Side-chain preferences of a minibinder against a Mucilaginibacter DUF3630 family protein

The target is a DUF3630 family protein from an unclassified Mucilaginibacter, possibly a single domain of it.

Target sequence: MKSITNEIGFKEITIVDDCDFELFYLCAENLGKLLGIAYTNQVHDFDSIYWEFDFMGAMFILHYNIYLGISIYSQKGKDSSPADNKILDEIYELIKDSSIVS

Starting sequence of the 72-residue minibinder: GLFANMSLSAQLLVFLGQNKVTIEPKKHARFVQFVRHSKGTEEDEEDIRRLLKDESDKSIEAALEFFRLVKQ

Here is the predicted structure of the unmutated complex.
Amino acid sequence: MKSITNEIGFKEITIVDDCDFELFYLCAENLGKLLGIAYTNQVHDFDSIYWEFDFMGAMFILHYNIYLGISIYSQKGKDSSPADNKILDEIYELIKDSSIVS
Amino acid sequence: GLFANMSLSAQLLVFLGQNKVTIEPKKHARFVQFVRHSKGTEEDEEDIRRLLKDESDKSIEAALEFFRLVKQ
Repeated sequence: MKSITNEIGFKEITIVDDCDFELFYLCAENLGKLLGIAYTNQVHDFDSIYWEFDFMGAMFILHYNIYLGISIYSQKGKDSSPADNKILDEIYELIKDSSIVS
Repeated sequence: GLFANMSLSAQLLVFLGQNKVTIEPKKHARFVQFVRHSKGTEEDEEDIRRLLKDESDKSIEAALEFFRLVKQ
């Protein structure tokens, strides 16, 4: 698990690089319990999943893609504020040592 | 559009196929992710060119055309 700036220029937490849809649902359940959040605006594509959640007043996406794995990023993407990015850093600190994909 | 009932990733695959081009699968995924969260500005088009810089010119122009159609 790592916190990076991805190739489209916004910050993300890469939870796992290579997995299937089943691991996403496990990850989503564990993350939901750990952060005390629920998911909204659940979008499914044939190769990806986008689930929204609010944490500390900012909106984030739990994302799965068959080529990218599982990640978390700000719903604003490249337009995320420094405040939103600080909250993303807090999410990383809360989950980096947890077994949310096991 | 012609494929209004299709997912965004599926619409892109069909559009690229109609233009006889492809995009590397990981770049396809990043492009779709970008399109979903972008506002549709001129700056967004420069970001798309940067993302897809290693793809053929024909592929890049097709991706930009797709972006404009989705965002109009």

All structures and binding effects described here are computational predictions, not measurements.

1. The first design carries L8M in helix 1 of the binder, where L8 only grazes target D45. The mutation is predicted to strengthen binding, and this design becomes the template, the sequence on which further mutations are made. M8 forms a backbone hydrogen bond to D45, and binder H37 gains contact with target F10. Since the bond involves the backbone, methionine probably helps indirectly, by changing how the helix sits.

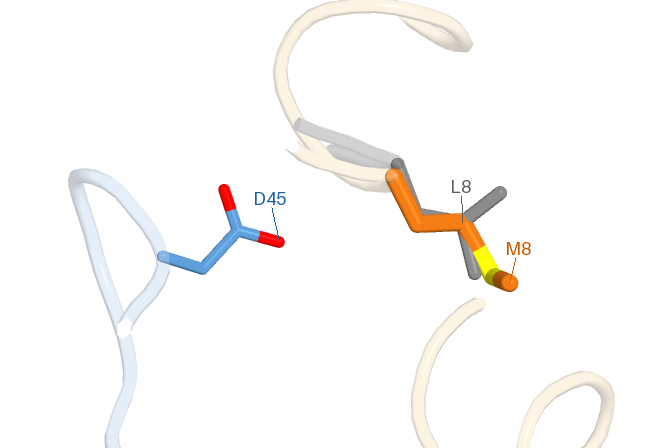
L8M beside target D45, with the old side chain in gray, the new one in orange and the target in blue. These views use one predicted model apiece and draw its polar contacts as dashes; the text goes by what most predictions agree on, which may be fewer bonds.

2. Q33F+E43Q+D44Y alters helices 2 and 3. Binder Q33 lies against target I8, F10, H63 and Y73, while E43 brushes target K78 and D44 forms a salt bridge with it. Predicted affinity drops sharply, and the template is kept. No reliable bound arrangement emerges. Crowding at position 33 and loss of negative charge near K78 are plausible causes that cannot be separated.

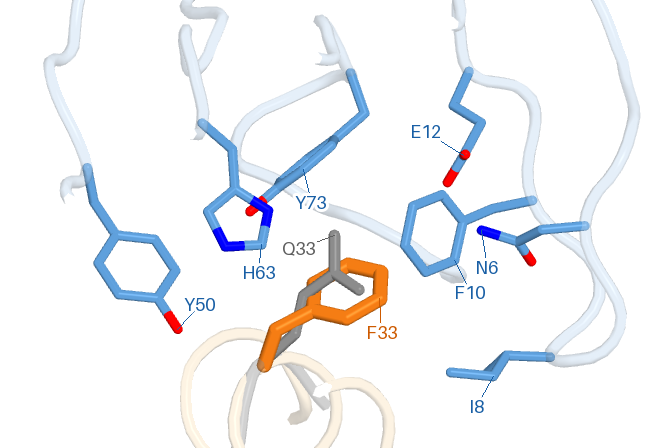
Q33F among target residues including I8, F10, H63 and Y73.

3. K26A+L51T shortens two binder side chains: K26 in helix 2 lightly touches target Y67 and L68, and L51 in helix 3 rests on target E7 and I8. In this variant, predicted recognition of the target is poorer, and neither mutation is retained. A26 remains a marginal contact, T51 reaches only I8, and binder K27 loses its salt bridge to E7. These losses accompany the decline but need not cause it.

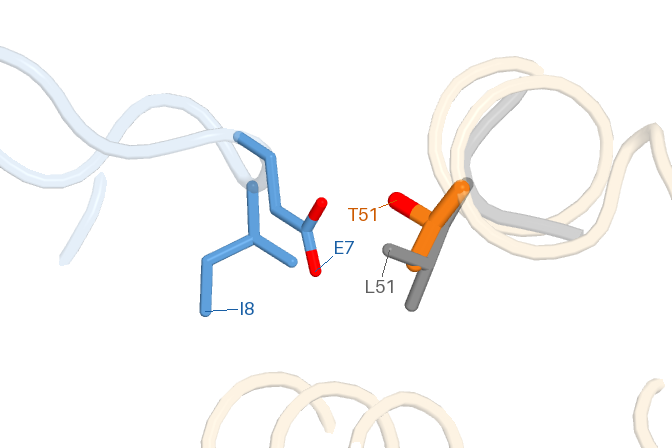
L51T beside target E7 and I8.

4. R36F replaces a helix 2 arginine that, in the template, pairs with target D45 and leans on target Y50. Owing to this mutation, the modelled complex weakens, so R36 stays. F36 lies against target V43 and Y50 but cannot form a salt bridge. The added nonpolar contact apparently does not make up for removing a positive charge near D45.

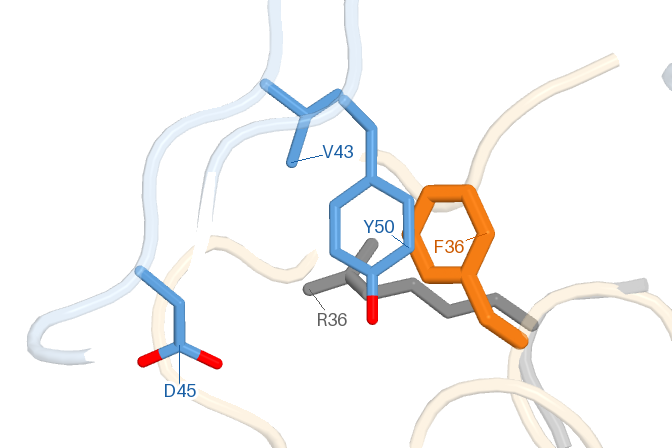
R36F with target V43, D45 and Y50.

5. I23L+P25G changes binder I23, a loop residue without persistent target contact, and P25, which sits against target Y67 from helix 2. The pair is predicted to leave binding about as it is, and is not adopted. L23 stays off the target and G25 only skims Y67. Binder R30, Q33 and H37 lose their packing with target E7, H63 and F10, respectively, suggesting that the interface tolerates some loosening.

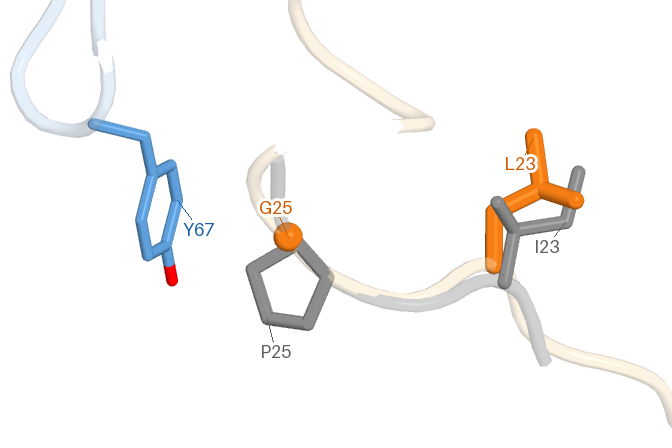
I23L+P25G, shown with target Y67.

6. V32A trims a helix 2 valine at the edge of target Y50. Predicted affinity goes down, and the template stands. A32 still grazes Y50 and binder R36 gains contact with target V43, but binder R30 and Q33 come away from target I8, and H37 from target F10. Valine may therefore help to position the helix despite making little contact itself.

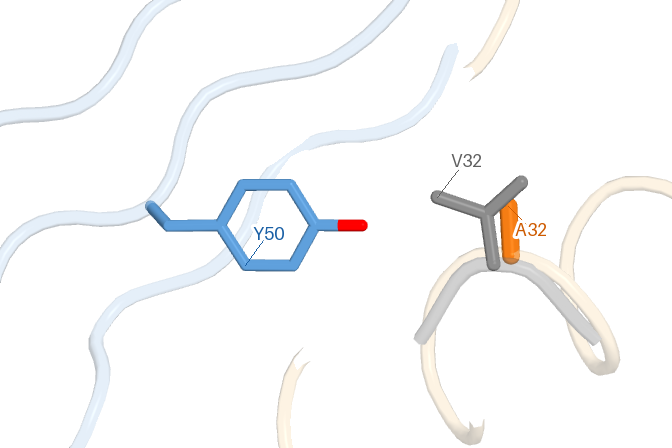
V32A next to target Y50.

7. V32F+R36L+D44E replaces binder V32 and R36, both beside target Y50, together with D44 in helix 3. R36 and D44 form salt bridges with target D45 and K78, respectively. In this variant, predicted recognition is far poorer, and the set is discarded. F32 merely brushes D45 and Y50, L36 keeps to Y50, and E44 has no lasting contact. The lost salt bridges may explain the result, despite a new one between binder K39 and target D79.

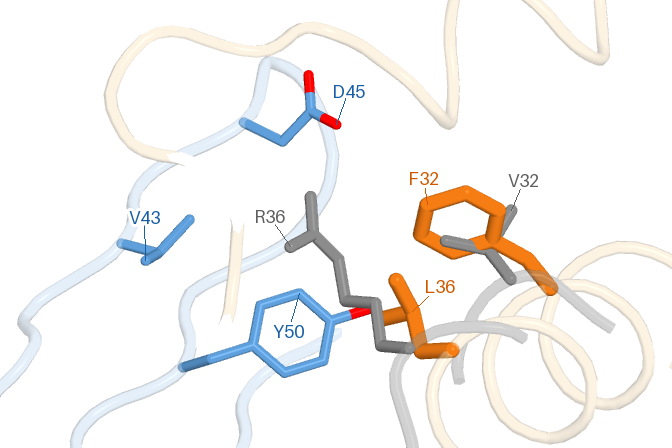
V32F+R36L with target V43, D45 and Y50.

8. Q33L+E43D exchanges the helix 2 glutamine lying on target I8, F10, H63 and Y73, and shortens the helix 3 glutamate that skims target K78. Owing to the pair, the modelled complex weakens greatly, and the template is unchanged. L33 keeps the glutamine's partners except H63, and D43 is out of contact. Despite gains elsewhere, binder S9 loses its backbone hydrogen bond to target D45, L13 leaves target F46, and R30 leaves target N6. A polar group at position 33 may help seat the binder, although Q33L is not tested alone.

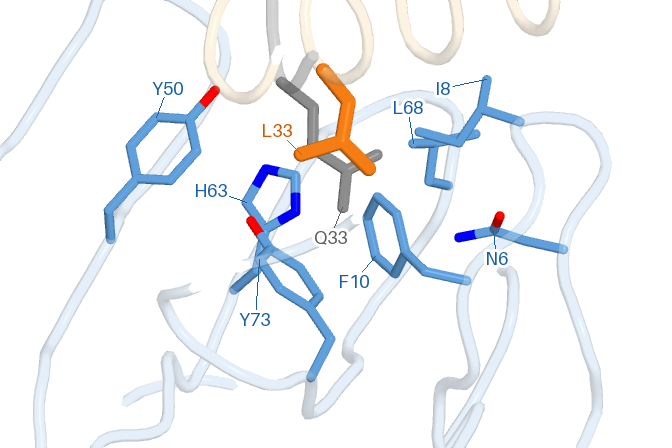
Q33L among target residues including I8, F10, H63 and Y73.

9. A29L+R36Y alters helix 2, where A29 sits against target L68 and R36 engages target D45 and Y50. These mutations are predicted to weaken binding severely and are dropped. The binder cannot be placed on the target with confidence. Leucine may be too large for the space alanine occupies, while tyrosine, like phenylalanine before it, removes the charge at position 36.

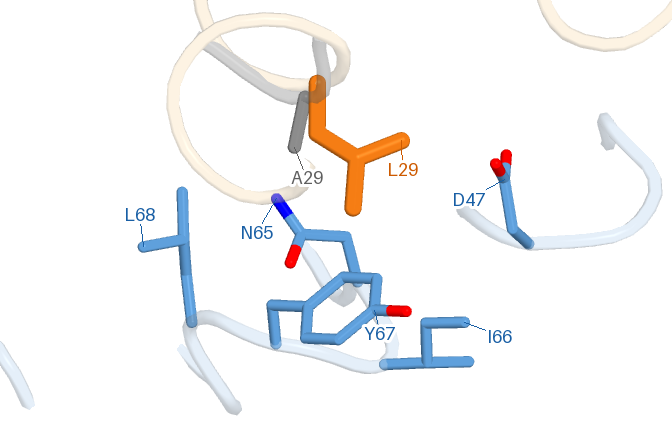
A29L near target residues including N65, Y67 and L68.

10. S9F+A29Q+K39P spans helix 1, helix 2 and the following loop. Binder S9 hydrogen-bonds to target D45 and D47 and rests on F46, A29 meets target L68, and K39 grazes target D79. Predicted affinity falls steeply, leaving the template in place. With no dependable model of the complex, the cause is uncertain. Larger side chains at positions 9 and 29 could obstruct close approach, and proline could distort the loop.

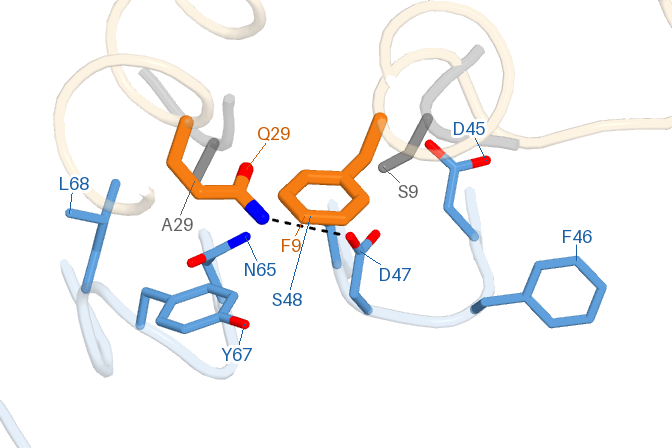
S9F+A29Q with target residues including D45, F46, D47 and L68.

11. H37W enlarges a helix 2 histidine that nestles against target F10, I61 and Y73 and hydrogen-bonds to Y73 and the backbone of Q75. In this variant, predicted recognition is much poorer, so H37 is retained. W37 contacts target Y50, I61 and Y73 without those hydrogen bonds, while binder R30 and L51 lose packing with target E7 and I8, respectively. The site appears to need the compact shape and polar nitrogens of histidine.

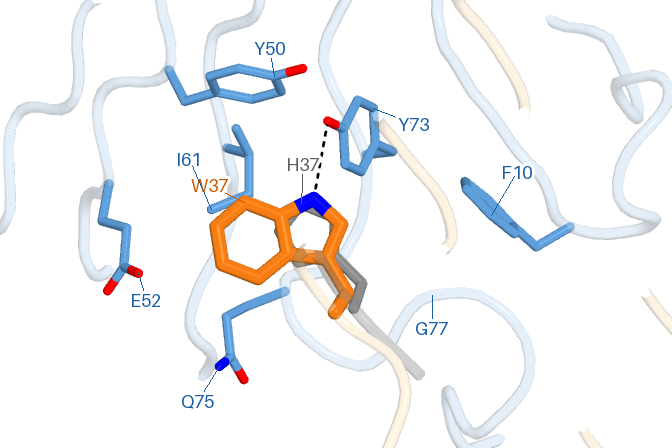
H37W among target residues including F10, Y50, I61, Y73 and Q75.

12. K39L replaces the binder loop lysine that just reaches target D79. Owing to this mutation, the modelled complex weakens, and lysine stays. L39 is equally peripheral, and binder D47 gains packing against target K78. The contacts do not explain the decline, though a positive charge plausibly suits the surroundings of acidic D79 better than a hydrophobic group.

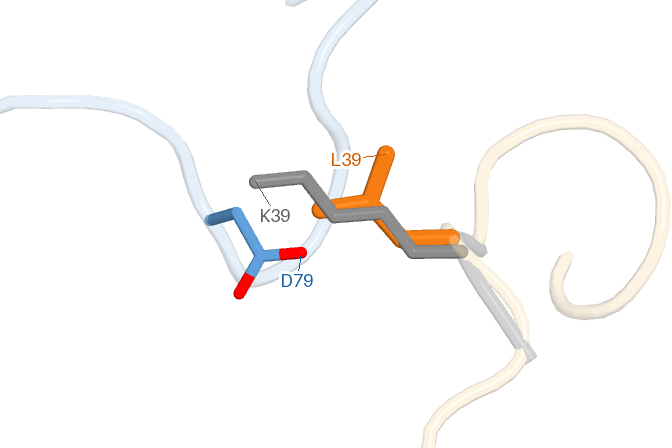
K39L beside target D79.

13. L13I+K26H changes binder L13, which rests on target F46 from helix 1, and K26, which skims target Y67 and L68 from helix 2. The pair is predicted to weaken binding and is not carried forward. I13 still meets F46 and H26 settles against L68, but binder H37 loses contact with target F10. Altered branching at position 13 or lost charge at position 26 could be responsible.

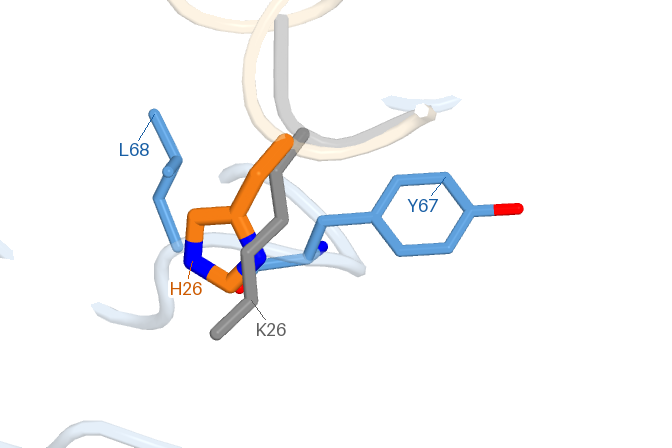
K26H with target Y67 and L68.

14. S7G+K27R+H28M replaces a loop serine hydrogen-bonded to target D45 and two helix 2 residues: K27, salt-bridged to target E7, and H28, in faint contact with target D47. Predicted affinity is essentially flat, and the template is kept. G7 only brushes D45, neither R27 nor M28 holds a contact, and binder H37 leaves target F10. New interactions, including a hydrogen bond from binder S9 to D45, may offset the losses.

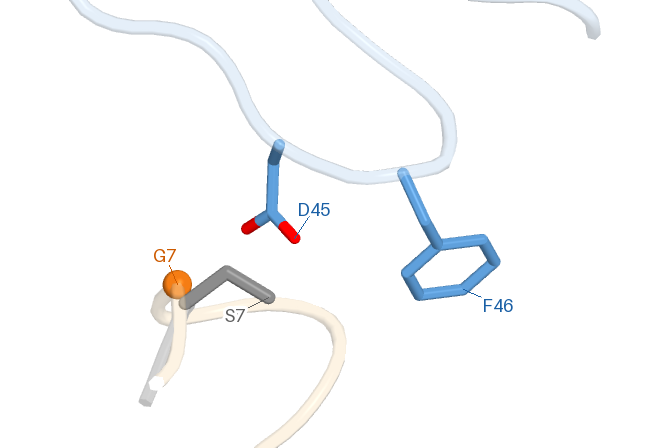
S7G beside target D45 and F46.

15. H28R+S38T changes binder H28, at the fringe of target D47, and S38, which follows helix 2 and has no stable target contact. In this variant, predicted recognition is better, and it becomes the template. R28 grazes target Y67 and T38 grazes target K78. Binder S9 gains a hydrogen bond to target D45 and A29 gains packing with Y67, although H37 loses its bond to the target Q75 backbone. The benefit may come from a subtle reseating of the binder, and cannot be assigned to either mutation.

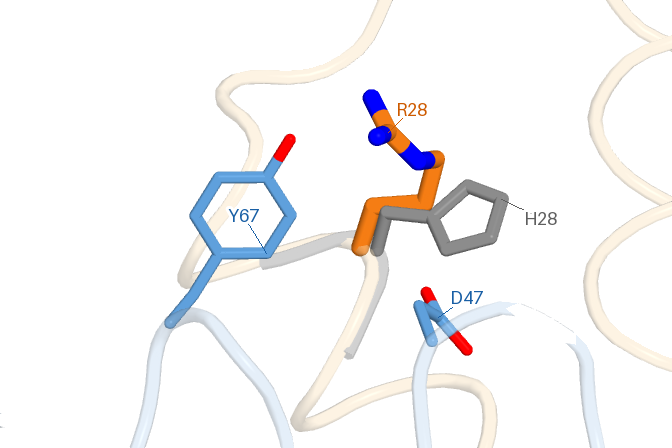
H28R with target D47 and Y67.

16. P25K+V35T+L51N is made on the new template. In helix 2, P25 rests on target Y67 and V35 makes no regular contact; in helix 3, L51 lies on target E7 and I8. Owing to these mutations, the modelled complex strengthens, and all three enter the template. K25 keeps Y67, T35 stays off the target, and N51 retains only I8. Binder H37 regains its bond to target Q75 and T38 settles against target K78, perhaps outweighing the approach of binder D44 to like-charged target D79 and the loss of A29 packing with Y67. Binder K27 also loses its salt bridge to E7, as in design 3, so that loss alone is unlikely to explain the earlier decline.

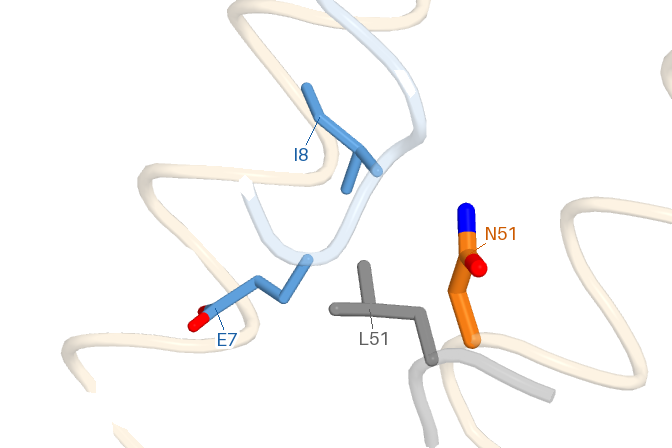
L51N beside target E7 and I8.

17. S9Y+A10K enlarges two helix 1 residues that lie against target F46, with S9 also hydrogen-bonding to target D45 and D47. The pair is predicted to weaken binding greatly and is rejected. Y9 touches F46 and D47 without the hydrogen bonds, K10 finds no steady partner, and binder L13 leaves F46. This face of the helix probably needs small residues to approach the target closely.

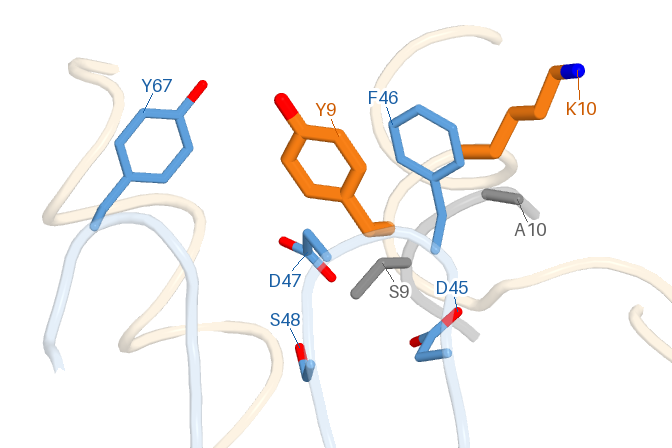
S9Y+A10K with target residues including D45, F46 and D47.

18. T38E replaces the binder loop threonine resting on target K78. Predicted affinity goes far down, and T38 is kept. No trustworthy binding geometry is obtained, so contacts cannot explain the result. Glutamate might seem a natural partner for lysine, but binder D44 and D47 already pair with K78 and target D79 is close by, so another negative charge may be repelled.

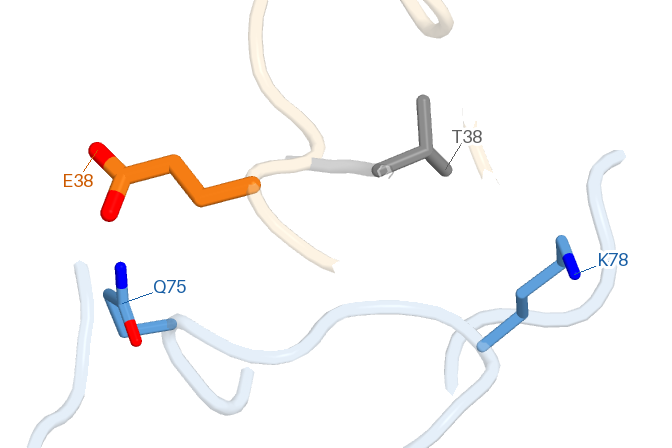
T38E laid onto the pose of the earlier design, with target Q75 and K78.

The best design overall is design 16, which carries L8M+P25K+H28R+V35T+S38T+L51N. It is predicted to bind far better than the starting design, and its interface is modelled with confidence.

Final sequence: GLFANMSMSAQLLVFLGQNKVTIEKKKRARFVQFTRHTKGTEEDEEDIRRNLKDESDKSIEAALEFFRLVKQ

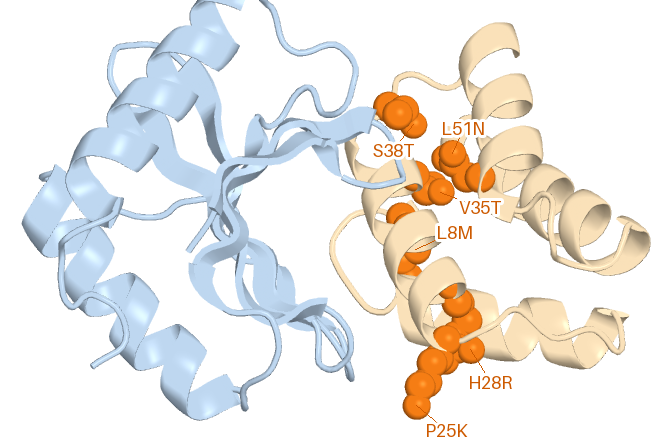
The final complex, with the target in pale blue, the binder in pale orange and side chains that differ from the start as orange spheres.

The predictions favor an interface centered on binder helix 2. The clearest preference there is for H37, whose small polar ring fits against target F10, I61 and Y73 and hydrogen-bonds to Y73 and Q75. Single mutations also favor arginine over phenylalanine at position 36 and valine over alanine at 32, both near target Y50. Combined mutations suggest keeping a small A29 against target L68 and a polar Q33 against target I8, F10, H63 and Y73. Binder R30 pairs with target E7 and E12, and F34 lies on target I8 and K78, but neither is tested by mutation.

On one flank, the models favor M8 and the small S9 and A10 along target D45, F46 and D47, with hydrophobic L13 on F46. On the other, they place binder T38, D44 and D47 around target K78, and prefer lysine to leucine at position 39. Binder positions 7, 23, 25, 27, 28, 35 and 51 appear more tolerant, at least in certain combinations.

The predictions argue against tryptophan at position 37 and glutamate at 38 and, less directly, against bulk at 9, 10 and 29 or nonpolar replacements at 33. Across these designs, close fit and well-placed polar groups generally serve this target better than added hydrophobic bulk.